A phenylalanine on a strand of inosose isomerase from Alphaproteobacteria offers a binder both an aromatic ring and a stretch of backbone. That enzyme is the target here, and the binder is a 74-residue miniprotein. All structures, and all verdicts on whether binding rises, falls or holds, come from computation rather than measurement.

Target sequence: MCPLNDGTPVAFDDLVAALKAMKPILDARGLTGLVEPLGFPVSSLRTKAEAIRAIEAAGGQGTYKLVHDTFHHHLAGETEFFPEWTGLVHISGVTDPSVAVADMLDAHRVLVDGADRLGNLAQIRALLDAGYEGPFSFEPFATEVHDLADPTQALRDSIGVIEGGLRRLAA

Starting binder: MKERIQIFLSNMKFDDDEAYIVKDESDEDFDESSLKLVLKSDDFEDVDPELVEKLIEILRKYGLNGGISAILDL

Structure prediction before any mutation:
């Protein structure tokens, strides 16, 4: 048992109560709240399925949707996709072969290339095949990406890798 | 078979057309975060510091340490 985070869950009722309390604030501003579960082993809300149950219990179907983050999806081991609940997809890669999944952190998150370990192509393919039509957005945190002299070109290169890979998976 | 996806960069400025991350207004010690909340807006003026502070306060009241960011609805 981890002393700093012993896996004590946030009570489901507390999550529902928070969503209920935030709902009128978001509605007054015309905002959609995209709930993003975090796949880290210590996180209390790790899956999209649980987030959906809480949103439904809060009566929040008109206010909340989800972020599908390919990193967190992989870390959580969640296999189900929720395209109609998904309002945004976050994309990053993990290419360091030496880091165990349980030890992956934001600092490991780079752009997607052929060495990606998170199954980004398979996840994106599955979302598209299931009818997701919303935006995808890169979310790299690794210092080496943020310090690039030409991040625009690196992003375009990564988009090319993704699009080429998606065409191959569709064949 | 045509695969068309719209890809943005959430936490770096990419281009004039890009969504980007507004600085996270949550507590610096959010390593134990229970969730992240992304506010989707068609006008960033609807996402102001007072709004973010109020949402963070609610999350903390219910034992949730959440990060908050925003993205422009394109």
């Amino acid at each position: 048992m981890c002393p700093l985070n012993d896996g004590t869950p946030v009570a489901f009722d507390d999550l529902v109560a928070a969503l209920k309390a935030m709902k009128p604030i978001l509605d007054a501003r015309g905002l959609t709240g995209l709930v993003e579960p975090l796949g880290f082993p210590v996180s209390s809300l790790r899956t999209k399925a649980e987030a959906i149950r809480a949103i439904e219990a809060a009566g929040g179907q008109g206010t909340y949707k989800l972020v599908h983050d390919t990193f967190h999806h992989h870390l959580a081991g969640e296999t189900e996709f929720f395209p109609e609940w998904t309002g945004l997809v976050h994309i990053s890669g993990v290419t360091d072969p030496s880091v165990a999944v349980a030890d992956m952190l934001d600092a490991h998150r780079v752009l997607v290339d052929g060495a990606d370990r998170l199954g980004n192509l398979a996840q994106i393919r599955a979302l598209l095949d299931a009818g997701y039509e919303g935006p995808f957005s890169f979310e790299p945190f690794a210092t080496e990406v943020h310090d690039l002299a030409d991040p625009t070109q690196a992003l375009r290169d990564s988009i090319g890798v993704i699009e080429g890979g998606l065409r191959r998976l569709a064949a | 078979m045509k695969e068309r996806i719209q890809i943005f960069l959430s936490n770096m400025k990419f281009d004039d057309d890009e969504a980007y991350i507004v600085k996270d207004e949550s507590d610096e010690d959010f390593d134990e975060s229970s969730l992240k909340l992304v506010l989707k807006s068609d006008d960033f003026e609807d996402v102001d510091p007072e709004l973010v502070e109020k949402l963070i306060e609610i999350l903390r009241k219910y034992g949730l340490n959440g990060g908050i960011s925003a993205i422009l609805d394109l």

The binder's first helix lies beside that phenylalanine, Phe136. Its second strand pairs with the target strand from Thr32 to Glu36, and its second helix rests against the target helix carrying Met22. Each candidate is built on the template, the best design so far.

## Candidate 1: positions 35, 40 and 62

The substitutions are leucine 35 to arginine, lysine 40 to tryptophan and tyrosine 62 to isoleucine. The old residues touch, respectively, the target's Leu45, its Thr32 and Leu34, and its Asp14, Ala17 and Ala18. Here the trio sharply lowers predicted binding. No reliable pose emerges, and the blame cannot be divided.

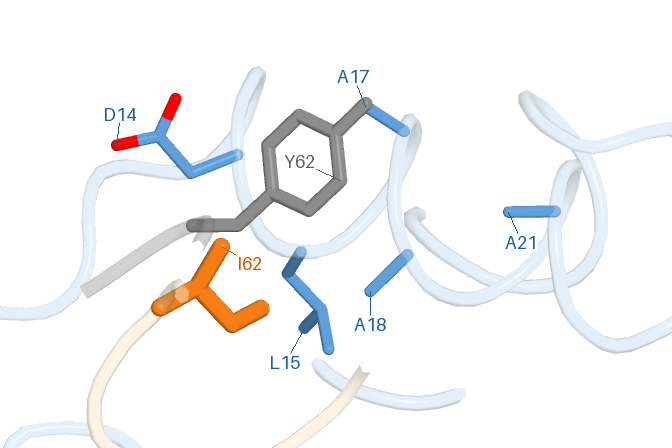
Tyrosine 62 to isoleucine near target Asp14, Ala17 and Ala18, with the old side chain gray, the new one orange and target residues blue. The close-ups each come from a single predicted structure, whose polar contacts are dashed; the text goes by what most predictions agree on, which may be fewer bonds.

## Candidate 2: position 36

Lysine 36 to valine changes a strand residue that pairs backbones with target Glu36 and forms a salt bridge with target Glu139. Predicted affinity is greatly reduced, and the binder cannot be placed with confidence. Valine suits strands, so the likelier problem is losing a long, positive side chain between two acids.

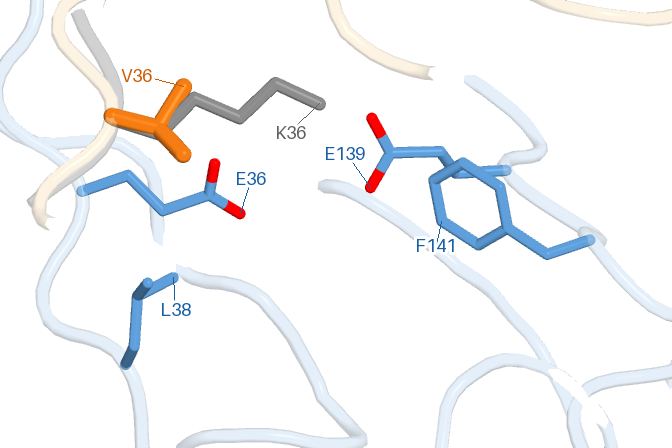
Lysine 36 to valine, with target Glu36, Leu38, Glu139 and Phe141.

## Candidate 3: position 11

Asparagine 11 to valine alters a first-helix residue that touches target Glu139 and His146 and hydrogen-bonds to the Pro140 backbone. The modelled consequence is weakened binding. Valine finds no lasting partner, and the binder shifts, losing contacts with target Phe136 and Phe138. The amide probably helps anchor this helix.

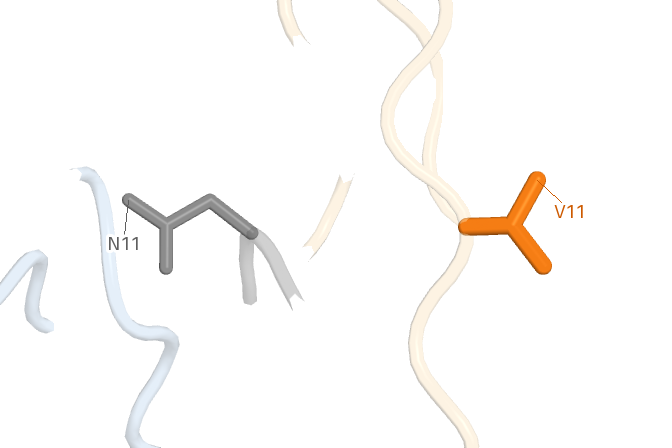
Asparagine 11 to valine, with no target residue near enough to draw.

## Candidate 4: positions 32, 38 and 39

This candidate combines glutamate 32 to glycine, valine 38 to isoleucine and leucine 39 to glutamate. Val38 pairs with target Leu34 and touches Val67, while the other two only graze the target. Here computed binding falls, with no trustworthy pose. A new charge on the pairing strand could be responsible, but nothing isolates it.

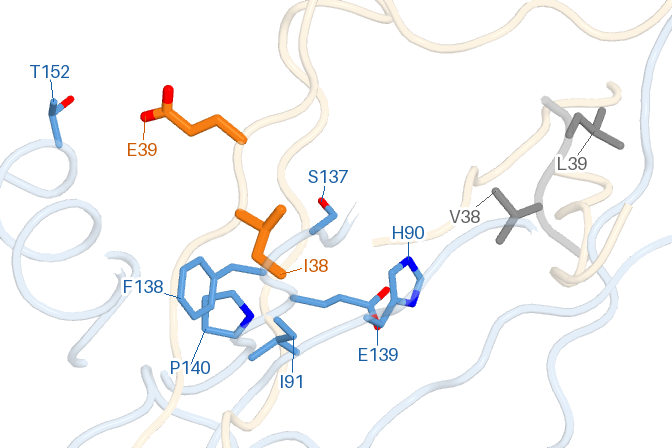
Valine 38 to isoleucine and leucine 39 to glutamate, overlaid near target His90, Ser137 and Glu139.

## Candidate 5: positions 15, 19 and 22

Aspartate 15 to glutamate, alanine 19 to glutamine and valine 22 to tyrosine replace loop and first-strand residues with no stable target contact. Predicted affinity improves, and this becomes the template. The new side chains have no stable contacts either, but the binder's Phe8 gains target Phe136, Lys36 gains Leu38, and Asp16 forms a salt bridge with Arg156. The benefit seems indirect.

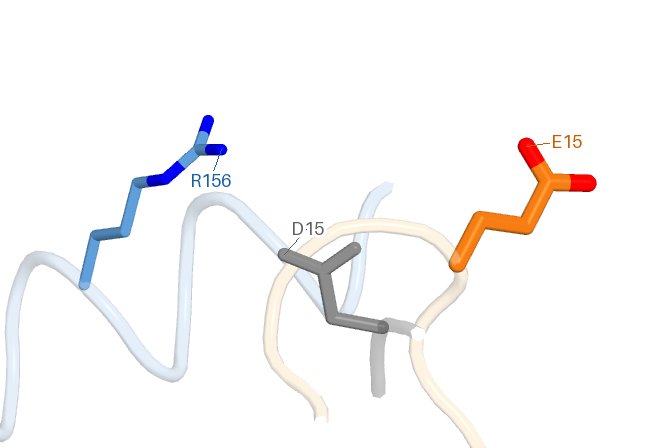
Aspartate 15 to glutamate, with target Arg156.

## Candidate 6: positions 10, 30 and 62

Next come serine 10 to glutamine, phenylalanine 30 to threonine and tyrosine 62 to histidine. Ser10 hydrogen-bonds to target Ser137 and Phe138, Phe30 has no regular partner, and Tyr62 lies over target Asp14, Ala17 and Ala18. The consequence is stronger predicted binding, and all three are carried forward.

Gln10 gives up the serine's bonds, Thr30 brushes target Phe40 and Asp106, and His62 keeps the tyrosine's partners. The pose shifts: binder residues 5 and 6 leave Phe136, while Met1 reaches target Arg125 and Ala170, and Arg4 reaches Leu128. The reseated helix may explain the gain, though no single substitution can claim it.

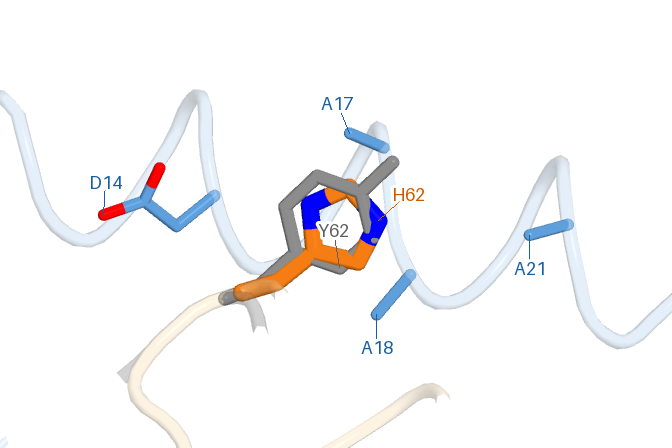
Tyrosine 62 to histidine, with target Asp14, Ala17, Ala18 and Ala21.

## Candidate 7: positions 25, 34 and 64

Glutamate 25 to phenylalanine, serine 34 to aspartate and leucine 64 to isoleucine all fall in loops. Glu25 has no fixed partner, Ser34 bonds through its backbone to target Ser43, and Leu64 touches target Leu15. Here predicted binding holds steady, and the template stays. Asp34 adds a hydrogen bond to target Ser44 and Ile64 adds Val10, but the first helix trades contacts at Leu128 and Ala170 for Phe136, perhaps cancelling any gain.

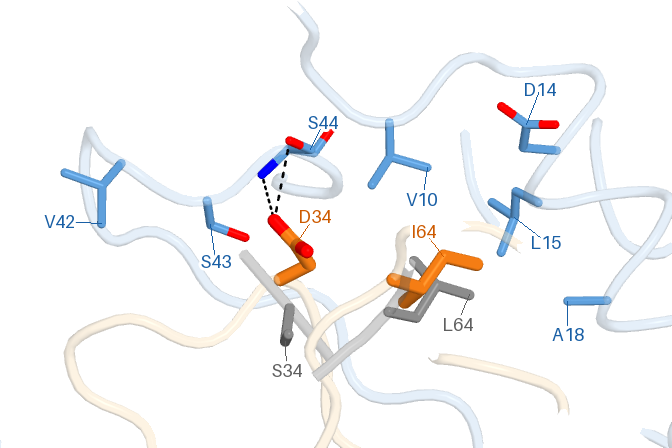
Serine 34 to aspartate and leucine 64 to isoleucine, with target Val10, Leu15, Ser43 and Ser44.

## Candidate 8: position 33

Serine 33 to phenylalanine enlarges a loop residue that skims target Ser44. Expected affinity is essentially unchanged, so the serine stays. The ring only grazes target Leu38, apparently finding no pocket. Neighbouring contacts with target Ser43 and Leu45 lapse, while the binder's Ile5 gains Glu163.

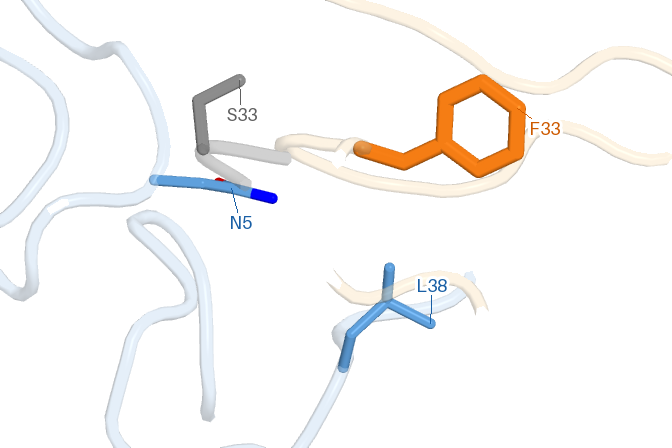
Serine 33 to phenylalanine, with target Asn5 and Leu38.

## Candidate 9: position 13

Lysine 13 to asparagine affects a loop residue whose backbone now pairs with target Phe136. The computed consequence is preserved binding, and the template stands. Asparagine makes the same main-chain bond, which suggests that the positive charge is dispensable.

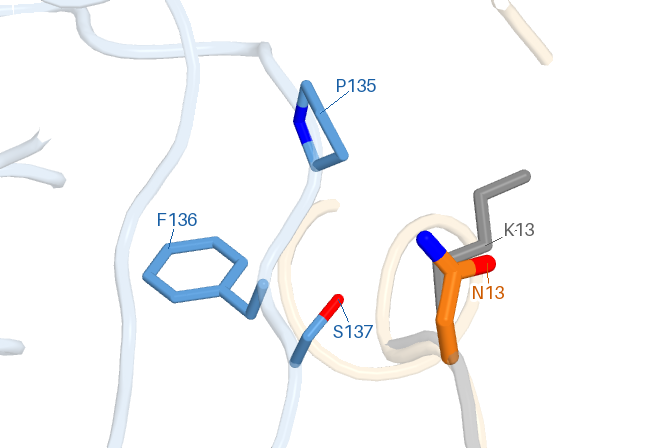
Lysine 13 to asparagine, with target Pro135, Phe136 and Ser137.

## Candidate 10: position 35

Leucine 35 to histidine changes the strand residue resting against target Leu45. Here the substitution steeply lowers predicted binding, leaving no credible pose. Together with the arginine in candidate 1, this suggests that the position tolerates polar side chains poorly.

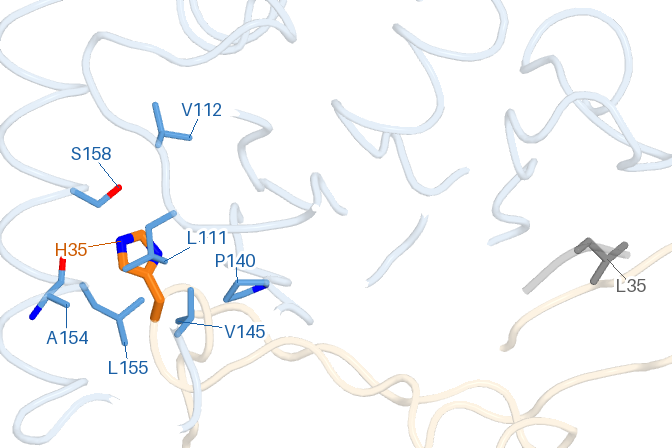
Leucine 35 to histidine, overlaid near target Pro140, Val145 and Leu155.

## Candidate 11: position 5

Isoleucine 5 to leucine reshapes a helix residue touching target Leu166 and Arg167. Modelled affinity is about the same, and isoleucine is retained. Leucine keeps both partners and adds Glu163, so either hydrophobic shape appears to serve.

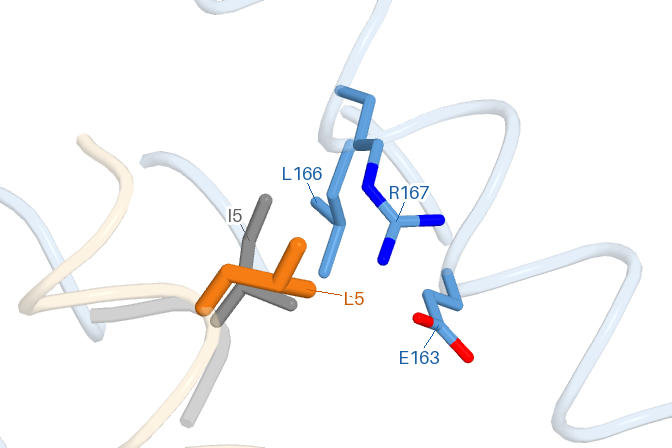
Isoleucine 5 to leucine, with target Glu163, Leu166 and Arg167.

## Candidate 12: positions 26, 29 and 35

The substitutions are serine 26 to proline, aspartate 29 to threonine and leucine 35 to methionine. Ser26 has no lasting contact, Asp29 touches target Phe40 near the like-charged Asp106, and Leu35 meets target Leu45. The predicted consequence is preserved binding, and the template is kept. Pro26 stays clear of the target, and Thr29 removes the repulsion but hardly makes contact. Met35 holds Leu45 and adds target Val35, consistent with a need for nonpolar character.

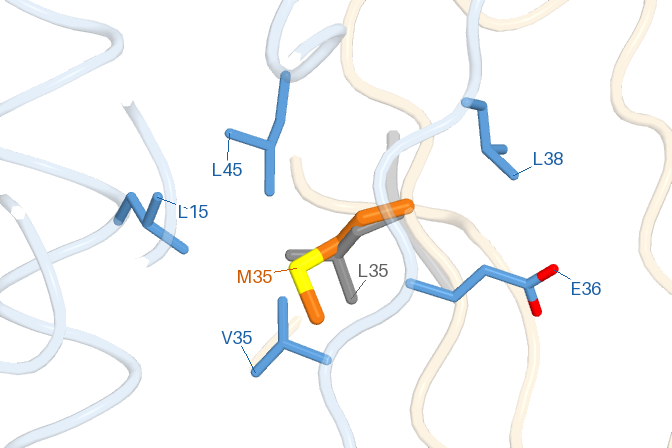
Leucine 35 to methionine, with target Val35, Leu38 and Leu45.

## Candidate 13: position 48

Aspartate 48 to glycine removes a loop side chain that forms a salt bridge with target Arg29. Here computed binding stays level, and the aspartate remains. The bridge disappears without replacement; such peripheral ion pairs often contribute little because water competes for both charges.

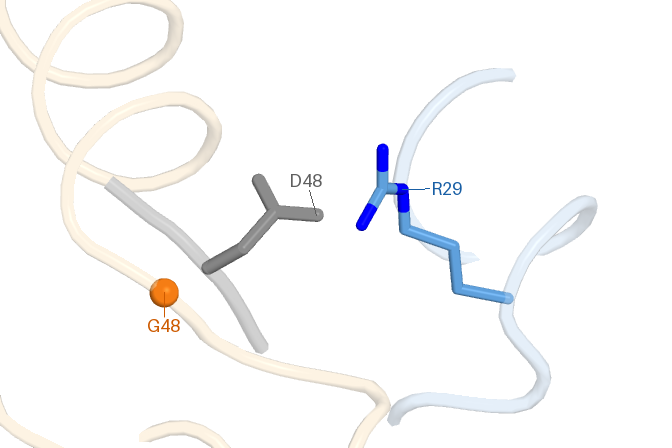
Aspartate 48 to glycine, with target Arg29.

## Candidate 14: positions 13, 19 and 59

This candidate carries lysine 13 to glutamate, glutamine 19 to glutamate and leucine 59 to valine. Lys13 pairs with target Phe136, Gln19 now hydrogen-bonds to target Ser137, and Leu59 touches target Met22. Predicted affinity is reduced. Val59 keeps Met22, but neither glutamate holds a contact, and Ile5 loses target Leu166 and Arg167. Added negative charge in the region of target Glu139 is a plausible but unproven cause.

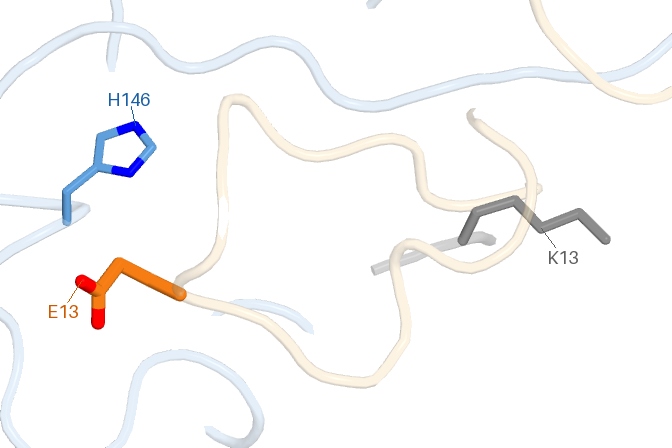
Lysine 13 to glutamate, with target His146.

## Candidate 15: positions 39, 40 and 41

Leucine 39 to methionine, lysine 40 to arginine and serine 41 to arginine rework the end of the second strand. Lys40 pairs with target Thr32, touches Leu34 and bonds to the Gly87 backbone, while its neighbours make glancing contacts. The consequence is much weaker predicted binding, with no dependable pose. Adjacent arginines may crowd the strand pairing, though none of the three is tested alone.

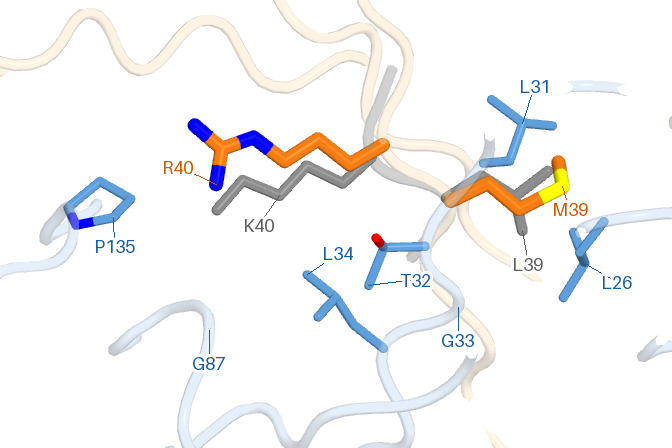
Leucine 39 to methionine and lysine 40 to arginine, with target Leu31, Thr32, Leu34 and Gly87.

## Candidate 16: position 26

Serine 26 to proline is now made alone, at a loop position with no stable target contact. Here it raises predicted binding and gives a new template. Proline engages nothing itself, but the binder's Lys13 gains target Ser137, and Glu18 hydrogen-bonds to target His90. A stiffer loop may position these residues better, a benefit perhaps masked by the accompanying substitutions in candidate 12.

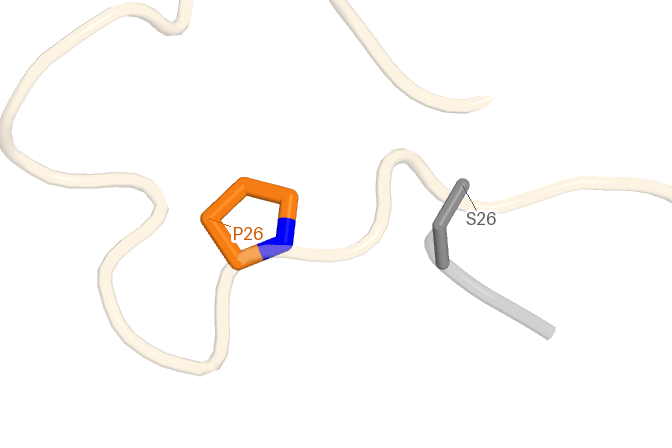
Serine 26 to proline, with no target residue within drawing range.

## Candidate 17: positions 14, 25 and 55

Phenylalanine 14 to leucine, glutamate 25 to phenylalanine and leucine 55 to methionine are made together. Phe14 brushes target Arg156 and Ile159, Glu25 has no regular partner, and Leu55 meets target Met22 and Leu26. Predicted affinity is greatly reduced. Leu14 touches target Thr152, and the first helix shifts, losing Leu128, Asp129 and Ala170. Met55 keeps its partners and Phe25 was tolerated in candidate 7, so suspicion falls on position 14, without proof.

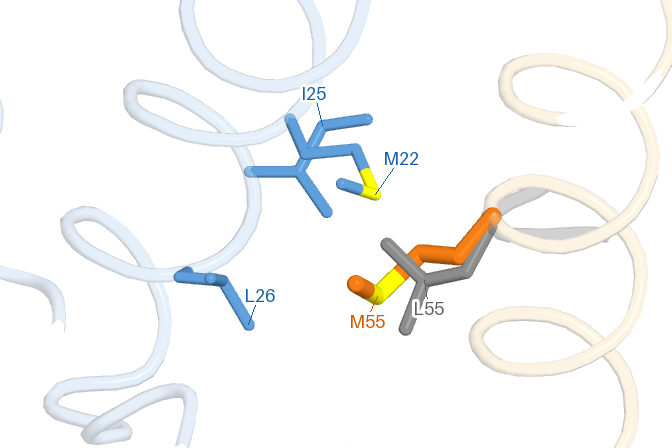
Leucine 55 to methionine, with target Met22, Ile25 and Leu26.

## What this target wants

The best design is candidate 16, which also carries the substitutions of candidates 5 and 6. It is predicted to bind far better than the start, through a confidently modelled interface.

Final binder: MKERIQIFLQNMKFEDDEQYIYKDEPDEDTDESSLKLVLKSDDFEDVDPELVEKLIEILRKHGLNGGISAILDL

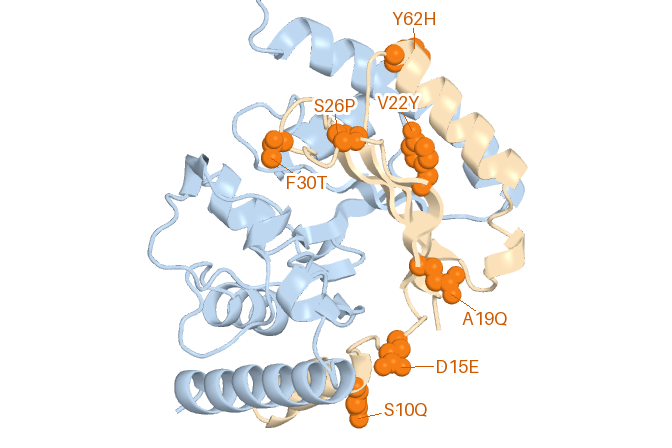
The final complex, with the target pale blue, the binder pale orange and side chains that differ from the start as orange spheres.

The predictions favor an intact pairing strand. On the binder, that means leucine or methionine at 35 against target Leu45, Lys36 between target Glu36 and Glu139, and Val38 and Lys40 along target Leu34. Around target Phe136, they favor the hydrophobic Phe8 and Met12, an amide at 11 and a backbone bond from 13, with isoleucine or leucine at 5 against target Leu166. The second helix covers the target's Met22 patch with Leu55, Ile58 and Leu59, and places a ring at 62 over Ala17 and Ala18.

Every predicted gain involves positions with little direct contact, most clearly proline at 26, while extra peripheral contacts bring little. The models argue against polar residues at 35 and valine at 11 or 36. Less certainly, they also disfavor acids at 13 and 19, added bulk at 40 and 41, and losing the ring at 14.